Side-chain swaps in a minibinder against VasD

The target is the type VI secretion system protein VasD from Niveibacterium, or possibly one domain of it: MDGNAVIGSAADSALGVVGLKRANADTTTGFDEIPLRIHAARNLNAGADDKGTALVVRIYKLRGIDAFLSMPPEAAMLPVKEKEALGADLIEVREIVLTPNQQLEVKEKVSREAGFIAMAGQFRNPAASRWRVAFDRGAAAKSGVLVAAHACAFSVGAGAPIGWKEAQATRLAAARCGAPDDDTK

The starting design is a minibinder of 67 residues: QFPFAKSPEDEELFARYMYAIIFRLLREALESGEISEERYRELVENVAREERQYFRRFEERVRARAQ

The predicted pose of the binder on its target:
């Protein structure tokens, strides 16, 4: 990685610093810091020409997870639909942009009110399920999270993705763009 | 692309919105100092080229479906 990260993590940290004004909260006792690493593949968000393109990723802090796991990919692209789908589960969301071959590492500050940390990629041709991924907050705080983003799907190198089969977590080849994930054979 | 789109007009809307978000986030990364001016220009040029290519293929798909 020869450039600065294109992620807005520094801006998010500045907003977090504003939110850490001592007058309102004891924010350090109510939060986990989760080591979060995201690696963007060379073919990130690529179309048929296999050339990587930028990907918008939304990172969520959620009370419950069922609504997130049921929401369709267009909801992650349209904030009104996202709010409708997630409702009271949505505690916080922030956006980043990934570019091909980028590596991001951040300690993501997550309220213990959130049961889950999750992310969705705004892939142009998303795989059926792995365009989004979620982790139990407490477990993620212990293990850290390593996620790779590919042409149309995430894969997981560290952490325990909720609802994924073990084969899905480690196999990118089973993810087909615009088609159901099928790794049974 | 965008298999959840319900019409060509809907697909175009999603695509234009996606590219607008990407350009906005790249500009924010430049303004915050996360990327250099040189890197910013490179990324914008690449994304703009991709956008032009996407809409050329989109137009071809729409034309093919009209037949």
């Amino acid at each position: 990685m020869d450039g600065n990260a294109v992620i807005g993590s520094a801006a998010d940290s500045a907003l977090g610093v504003v939110g850490l004004k001592r007058a309102n909260a004891d924010t350090t006792t109510g939060f986990d810091e989760i080591p979060l690493r995201i690696h963007a593949a060379r073919n990130l968000n690529a179309g048929a020409d296999d050339k990587g393109t930028a990907l918008v990723v939304r990172i969520y802090k959620l009370r419950g997870i069922d609504a997130f796991l049921s929401m369709p990919p267009e909801a992650a692209m349209l904030p009104v639909k996202e709010k409708e789908a997630l409702g009271a589960d949505l505690i916080e969301v922030r956006e980043i942009v990934l570019t091909p071959n980028q590596q991001l590492e951040v300690k993501e500050k997550v309220s213990r009110e959130a049961g889950f940390i999750a992310m969705a990629g705004q892939f142009r041709n998303p795989a059926a399920s792995r365009w989004r991924v979620a982790f139990d907050r407490g477990a993620a705080a212990k293990s850290g999270v390593l996620v790779a983003a590919h042409a149309c799907a995430f894969s997981v190198g560290a952490g325990a993705p909720i609802g994924w089969k073990e084969a899905q977590a480690t196999r990118l080849a089973a993810a087909r763009c615009g088609a159901p994930d099928d790794d049974t054979k | 692309q965008f298999p959840f789109a319900k019409s060509p007009e809907d697909e175009e809307l999603f695509a234009r919105y996606m590219y607008a978000i990407i350009f906005r986030l790249l500009r924010e990364a430049l303004e915050s100092g996360e990327i250099s001016e040189e890197r910013y220009r490179e990324l914008v040029e690449n994304v703009a080229r991709e956008e032009r290519q996407y809409f050329r293929r989109f137009e071809e798909r729409v034309r093919a479906r009209a037949q």

The site on VasD spans a helical patch (P73, E74, M77, with L78 adjoining), a strand surface (V56, E95, V97) and loops bearing T53, A54, T99, R124 and P126. The binder's N-terminal loop lies against the helical patch, R124 and P126. Its first helix runs from that patch to the strands, and its second meets the target's T53, T99 and R124.

All structures and effects on binding described here are computed, not measured, and each outcome reflects an assessment of a predicted interface. Every variant is made from, and compared with, the best design so far, called the incumbent.

1. F4L/L43V has a negative predicted effect. In the incumbent, the binder's loop residue F4 rests against target P73, E74, M77 and P126, while L43 in the second helix touches target T99. The variant cannot be placed reliably on VasD. Both swaps keep hydrophobic character but reduce size, which may leave either patch poorly covered.

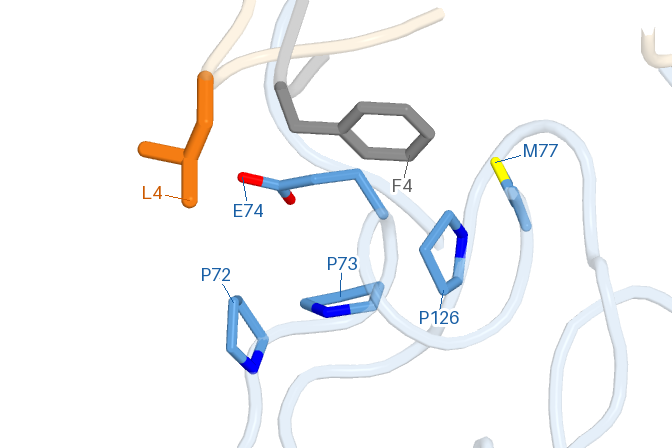
F4L beside target P73, E74, M77 and P126, with the old side chain in gray, the new one in orange and target residues in blue. Each close-up shows one of several predicted models, with close polar atoms joined by dashes; the text follows the consensus of the predictions, so the two can differ.

2. For E34L/I35A, the predicted effect is strongly negative. Both positions lie in the loop between the binder's helices, and neither has a consistent partner on VasD. The variant's placement is uncertain, and contacts do not explain the result. Replacing a charge with a hydrophobe while trimming its neighbor could disturb the turn between the helices.

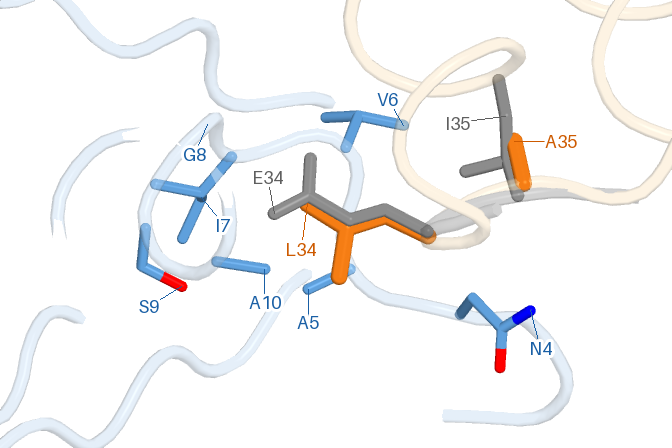
E34L/I35A laid onto the earlier design's pose, with target residues N4 through A10.

3. The predicted effect of F2S/F14I is negative. The binder's F2 contacts target M77 and R124 and forms a backbone-to-backbone hydrogen bond with the latter, while F14, in the first helix, covers target E74, M77 and L78. No dependable arrangement emerges for the variant. Serine could still make the backbone bond, so lost aromatic surface at one or both positions is a plausible cause.

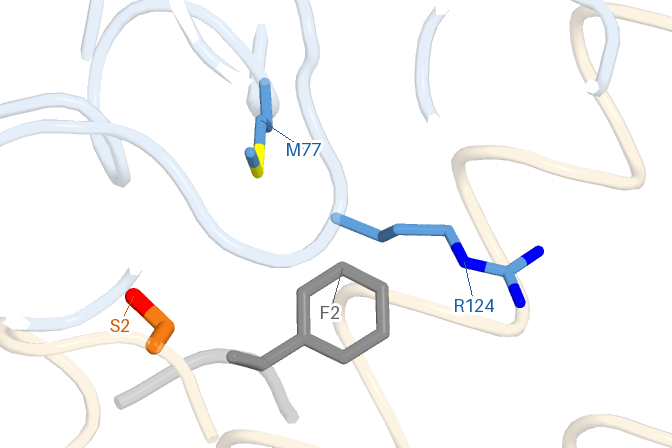
F2S with target M77 and R124.

4. A29M/E50K produces a large negative predicted effect. The binder's A29, in the first helix, has no regular target contact, whereas E50, in the second, lies against target T53 and forms a salt bridge with target R124. Lysine would bring a long, positive side chain near that arginine. Repulsion is possible, but the variant's contacts are unresolved and the bulkier methionine may also contribute.

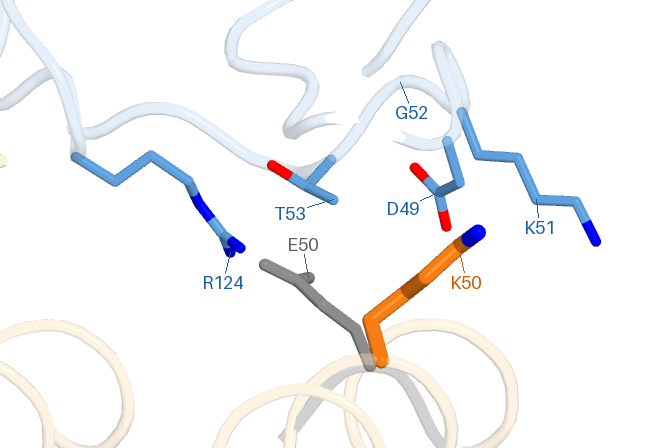
E50K laid onto the earlier design's pose, near target D49, K51, T53 and R124.

5. With Y19Q alone, the predicted effect is strongly negative. Y19, in the binder's first helix, hydrogen-bonds to target R124, and after the swap the complex is no longer well defined. Glutamine can also form hydrogen bonds, but it is shorter and more flexible, which suggests that it fails to replace the ring's reach or bulk.

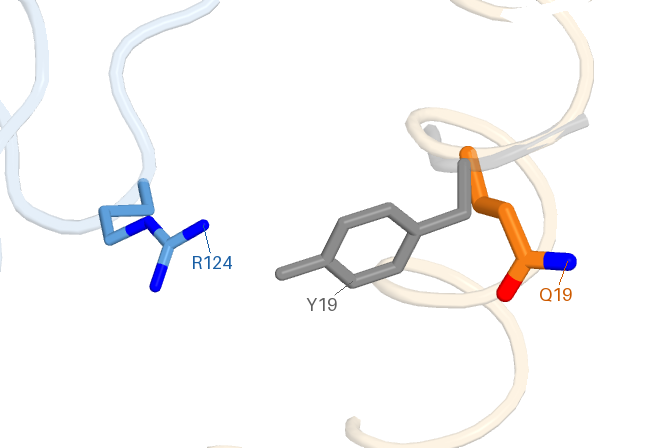
Y19Q laid onto the earlier design's pose, with target R124.

6. The predicted effect of Y19F is roughly neutral, and the incumbent stays. Without the hydroxyl, the binder's position 19 loses its hydrogen bond to target R124 and has no persistent target contact. The salt bridge from binder E50 to that arginine also disappears, while binder L25 gains contact with target I96. Read alongside Y19Q, this implies that the ring matters more than the hydrogen bond, perhaps because it supports the binder's own fold.

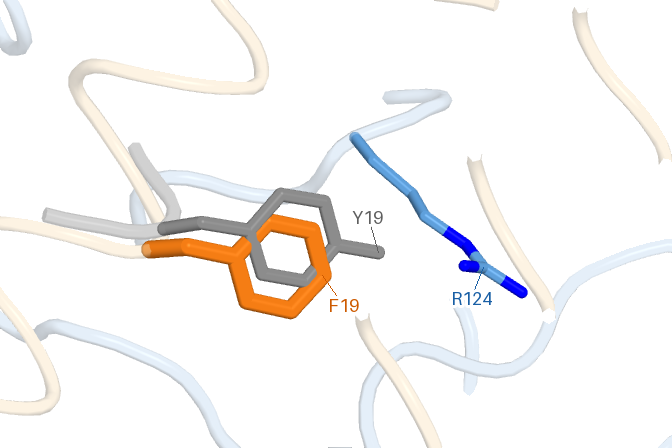
Y19F beside target R124.

7. E34K/E50S has a strongly positive predicted effect, and both swaps pass into the new incumbent. The binder's position 34 still lacks a steady partner. At position 50, serine gives up the glutamate's salt bridge and only grazes target T53 and R124. The bridge thus appears dispensable, and a small polar residue may fit more easily against these loops, although an indirect contribution from E34K cannot be excluded.

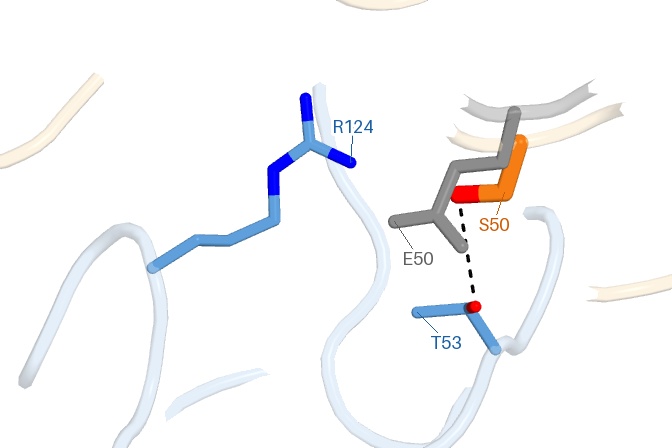
E50S with target T53 and R124.

8. For R24N/Y54Q, the predicted effect is large and negative. In the incumbent, R24 of the first helix forms a salt bridge with target E95, and Y54 of the second leans on target R124. The variant has no trustworthy placement. Asparagine lacks arginine's charge and reach, and glutamine lacks tyrosine's flat face, so either loss could be responsible.

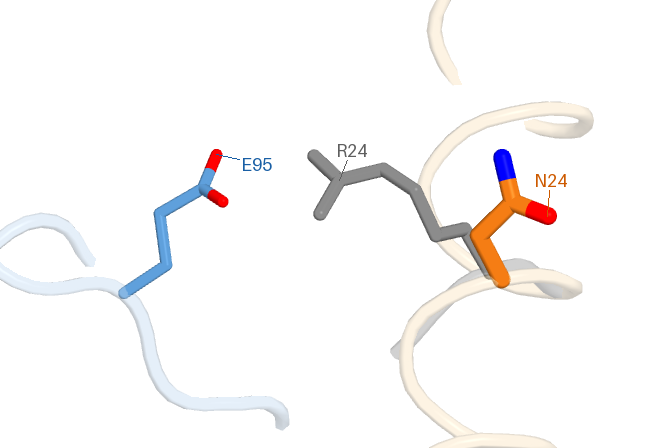
R24N laid onto the earlier design's pose, with target E95.

9. I21A gives a strongly positive predicted effect and is carried forward. In the binder's first helix, isoleucine presses on target V56, whereas alanine only brushes target V56 and Q122. Farther along, binder L26 gains contact with target V97. Since this swap stands alone, the gain belongs to it, and a reasonable inference is that removing a bulky, branched side chain lets the helix settle better against the strands.

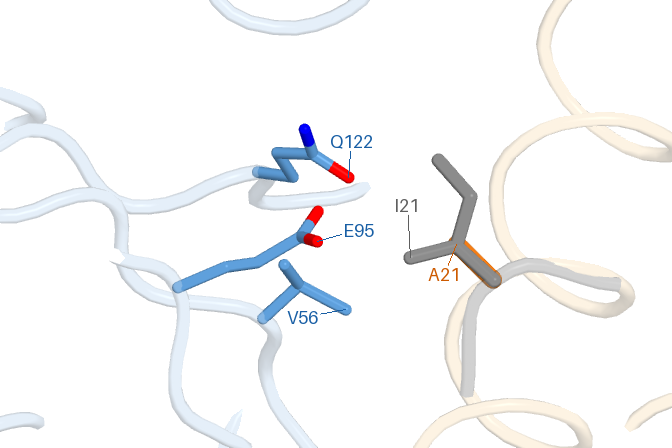
I21A with target V56, E95 and Q122.

10. The predicted effect of D10E/Y17L is positive, making this variant the incumbent. Both swaps lie in the binder's first helix, where position 10 has no lasting target contact with either side chain. Y17 lies against target M77, L78 and P79, while leucine only skims the first two. Binder F4 and M18 also lose contact with target M77. These losses do not explain the gain, though glutamate and leucine both favor helices more than the residues they replace.

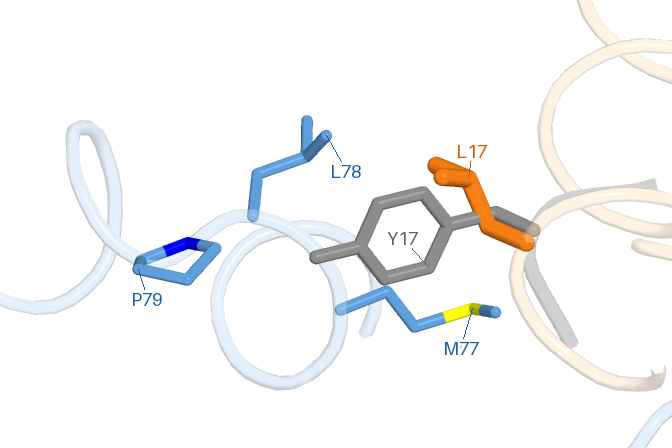
Y17L beside target M77, L78 and P79.

11. I22A/N46H has a strongly negative predicted effect. I22, in the binder's first helix, sits on target A54, whereas alanine scarcely reaches target A54, V56 and V97. In the second helix, histidine keeps asparagine's hydrogen bond to the backbone of target G52 and adds contact with target T53 and P100. Binder F4 regains target M77, and binder S50 hydrogen-bonds to target T53. The additions may fail to offset a hydrophobic gap at position 22, or histidine itself may fit poorly.

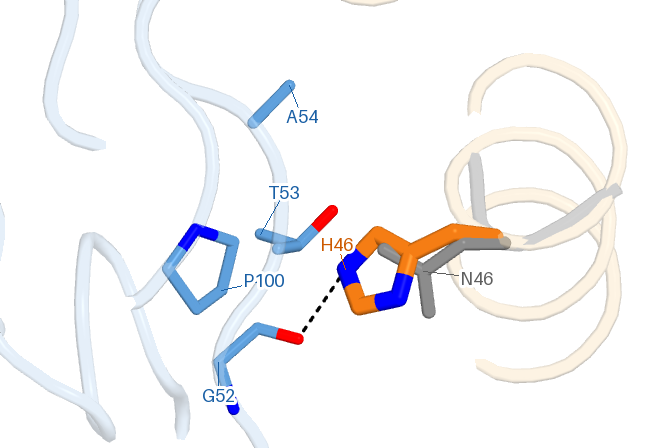
N46H with target G52, T53, A54 and P100, the old binder laid onto the new pose.

12. With F2I/L25F, the predicted effect is negative by a wide margin. The incumbent's F2 lies on target M77 and R124, and its L25 on target V56, E95 and V97. The variant's contacts cannot be assigned with confidence. Phenylalanine may be too bulky against the strands, or branched isoleucine a poor substitute for the ring in the N-terminal loop.

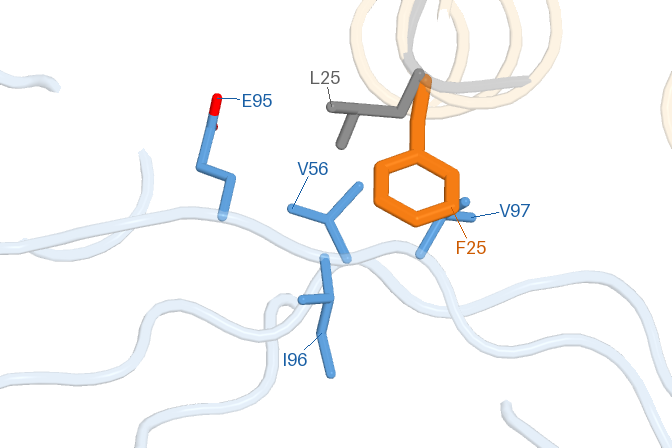
L25F laid onto the earlier design's pose, with target V56, E95, I96 and V97.

13. F14L/I22T yields a large negative predicted effect. Leucine at the binder's position 14 retains contact with target E74, M77 and L78, but threonine at 22 loosens the packing on target A54, meeting it, V56 and V97 only lightly. Binder E10 now approaches the like-charged target E74, while binder F4 regains target M77 and binder S50 hydrogen-bonds to target R124. Both variants that shrink I22 fare badly, which points to a need for hydrophobic bulk there, though neither isolates it.

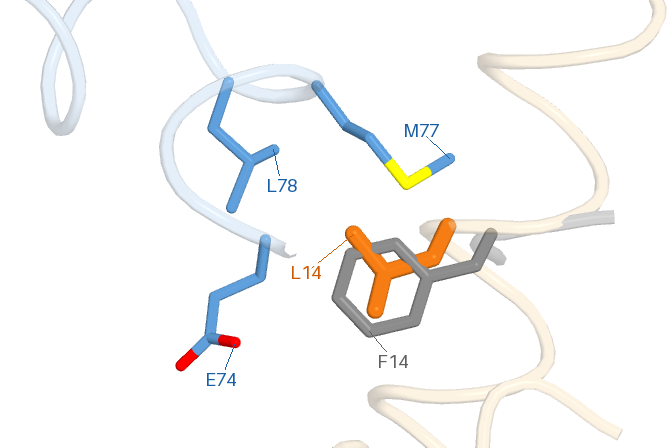
F14L with target E74, M77 and L78.

14. The predicted effect of F2Y/F14Y is strongly negative. At the binder's position 2, tyrosine keeps the backbone hydrogen bond and packing with target R124 but loses target M77. At 14 it still covers target E74, M77 and L78, and binder Y19 gains a hydrogen bond to target R124. Since each swap adds only a hydroxyl, at least one of these positions seems intolerant of a polar group, perhaps because it is costly to shield from water near the methionine.

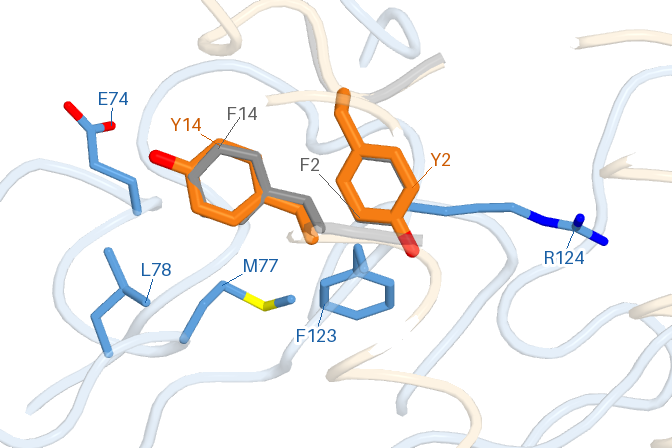
F2Y/F14Y with target E74, M77, L78, F123 and R124.

15. For F4V/L26W, the predicted effect is markedly negative. The incumbent's F4 covers target P73, E74 and P126, and its L26, in the first helix, meets target V97. The variant finds no reliable position. Valine may be too small to span the prolines, consistent with the variant containing F4L, while tryptophan may crowd the strand surface.

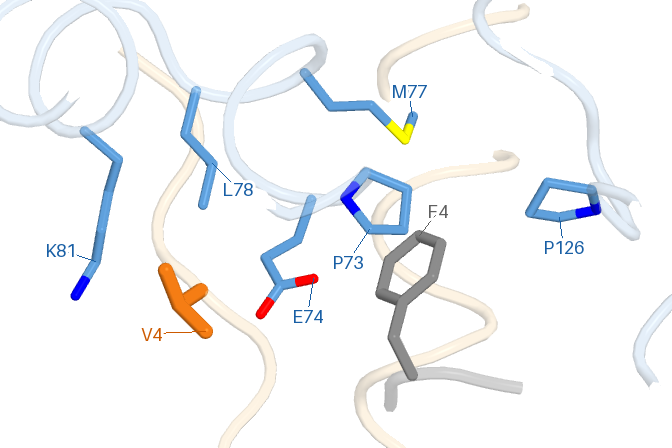
F4V laid onto the earlier design's pose, near target P73, E74, M77 and P126.

16. R39N/S50T has a large negative predicted effect. In the binder's second helix, R39 makes glancing contact with target T99 and P100, and S50 rests on target T53. The variant's interface is too uncertain to read. Threonine's extra methyl could crowd a position suited to serine, and asparagine could weaken the start of the helix, but the two effects cannot be separated.

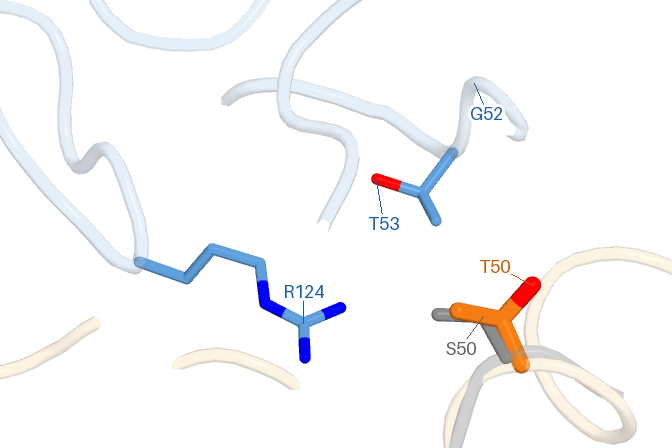
S50T laid onto the earlier design's pose, with target G52, T53 and R124.

The best design overall is variant 10, which carries D10E/Y17L/I21A/E34K/E50S. Its interface is predicted with confidence and ranks far above that of the start. Its sequence is: QFPFAKSPEEEELFARLMYAAIFRLLREALESGKISEERYRELVENVARSERQYFRRFEERVRARAQ

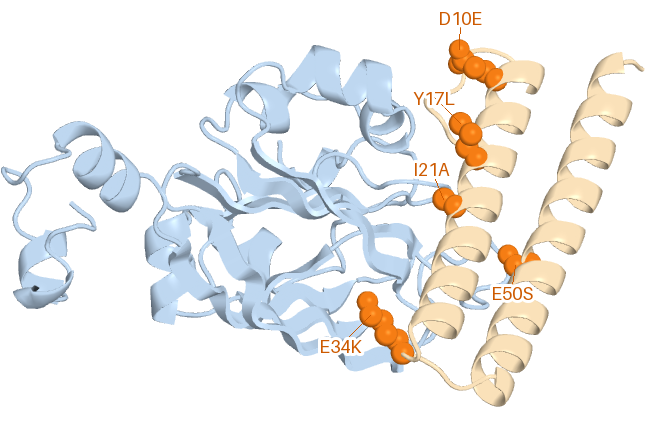
The whole final complex, with VasD in pale blue, the binder in pale orange and side chains that differ from the start as orange spheres.

Against VasD, the predictions favor phenylalanines at binder positions 2, 4 and 14, covering the target's helical patch and P126, with the backbone of F2 bonded to target R124. Along the first helix they favor the medium-sized hydrophobes I22, L25 and L26 over target A54, V56 and V97, and R24 opposite target E95. In the best design the second helix adds L43 on target T99, N46 bonded to the backbone of target G52, S50 on target T53 and Y54 on target R124. Most of these preferences are inferred from paired swaps. The most direct evidence supports a small residue at binder position 21 and an aromatic ring at 19.

The predictions disfavor variants that shrink or hydroxylate the binder's three interface phenylalanines, trim I22, put large aromatics at 25 or 26, or place lysine or threonine at 50. The loop between the helices also appears sensitive despite its lack of steady target contacts at 34 and 35. More contact does not by itself improve predicted binding: the favored design keeps its main hydrophobic anchors while carrying smaller side chains at 17, 21 and 50.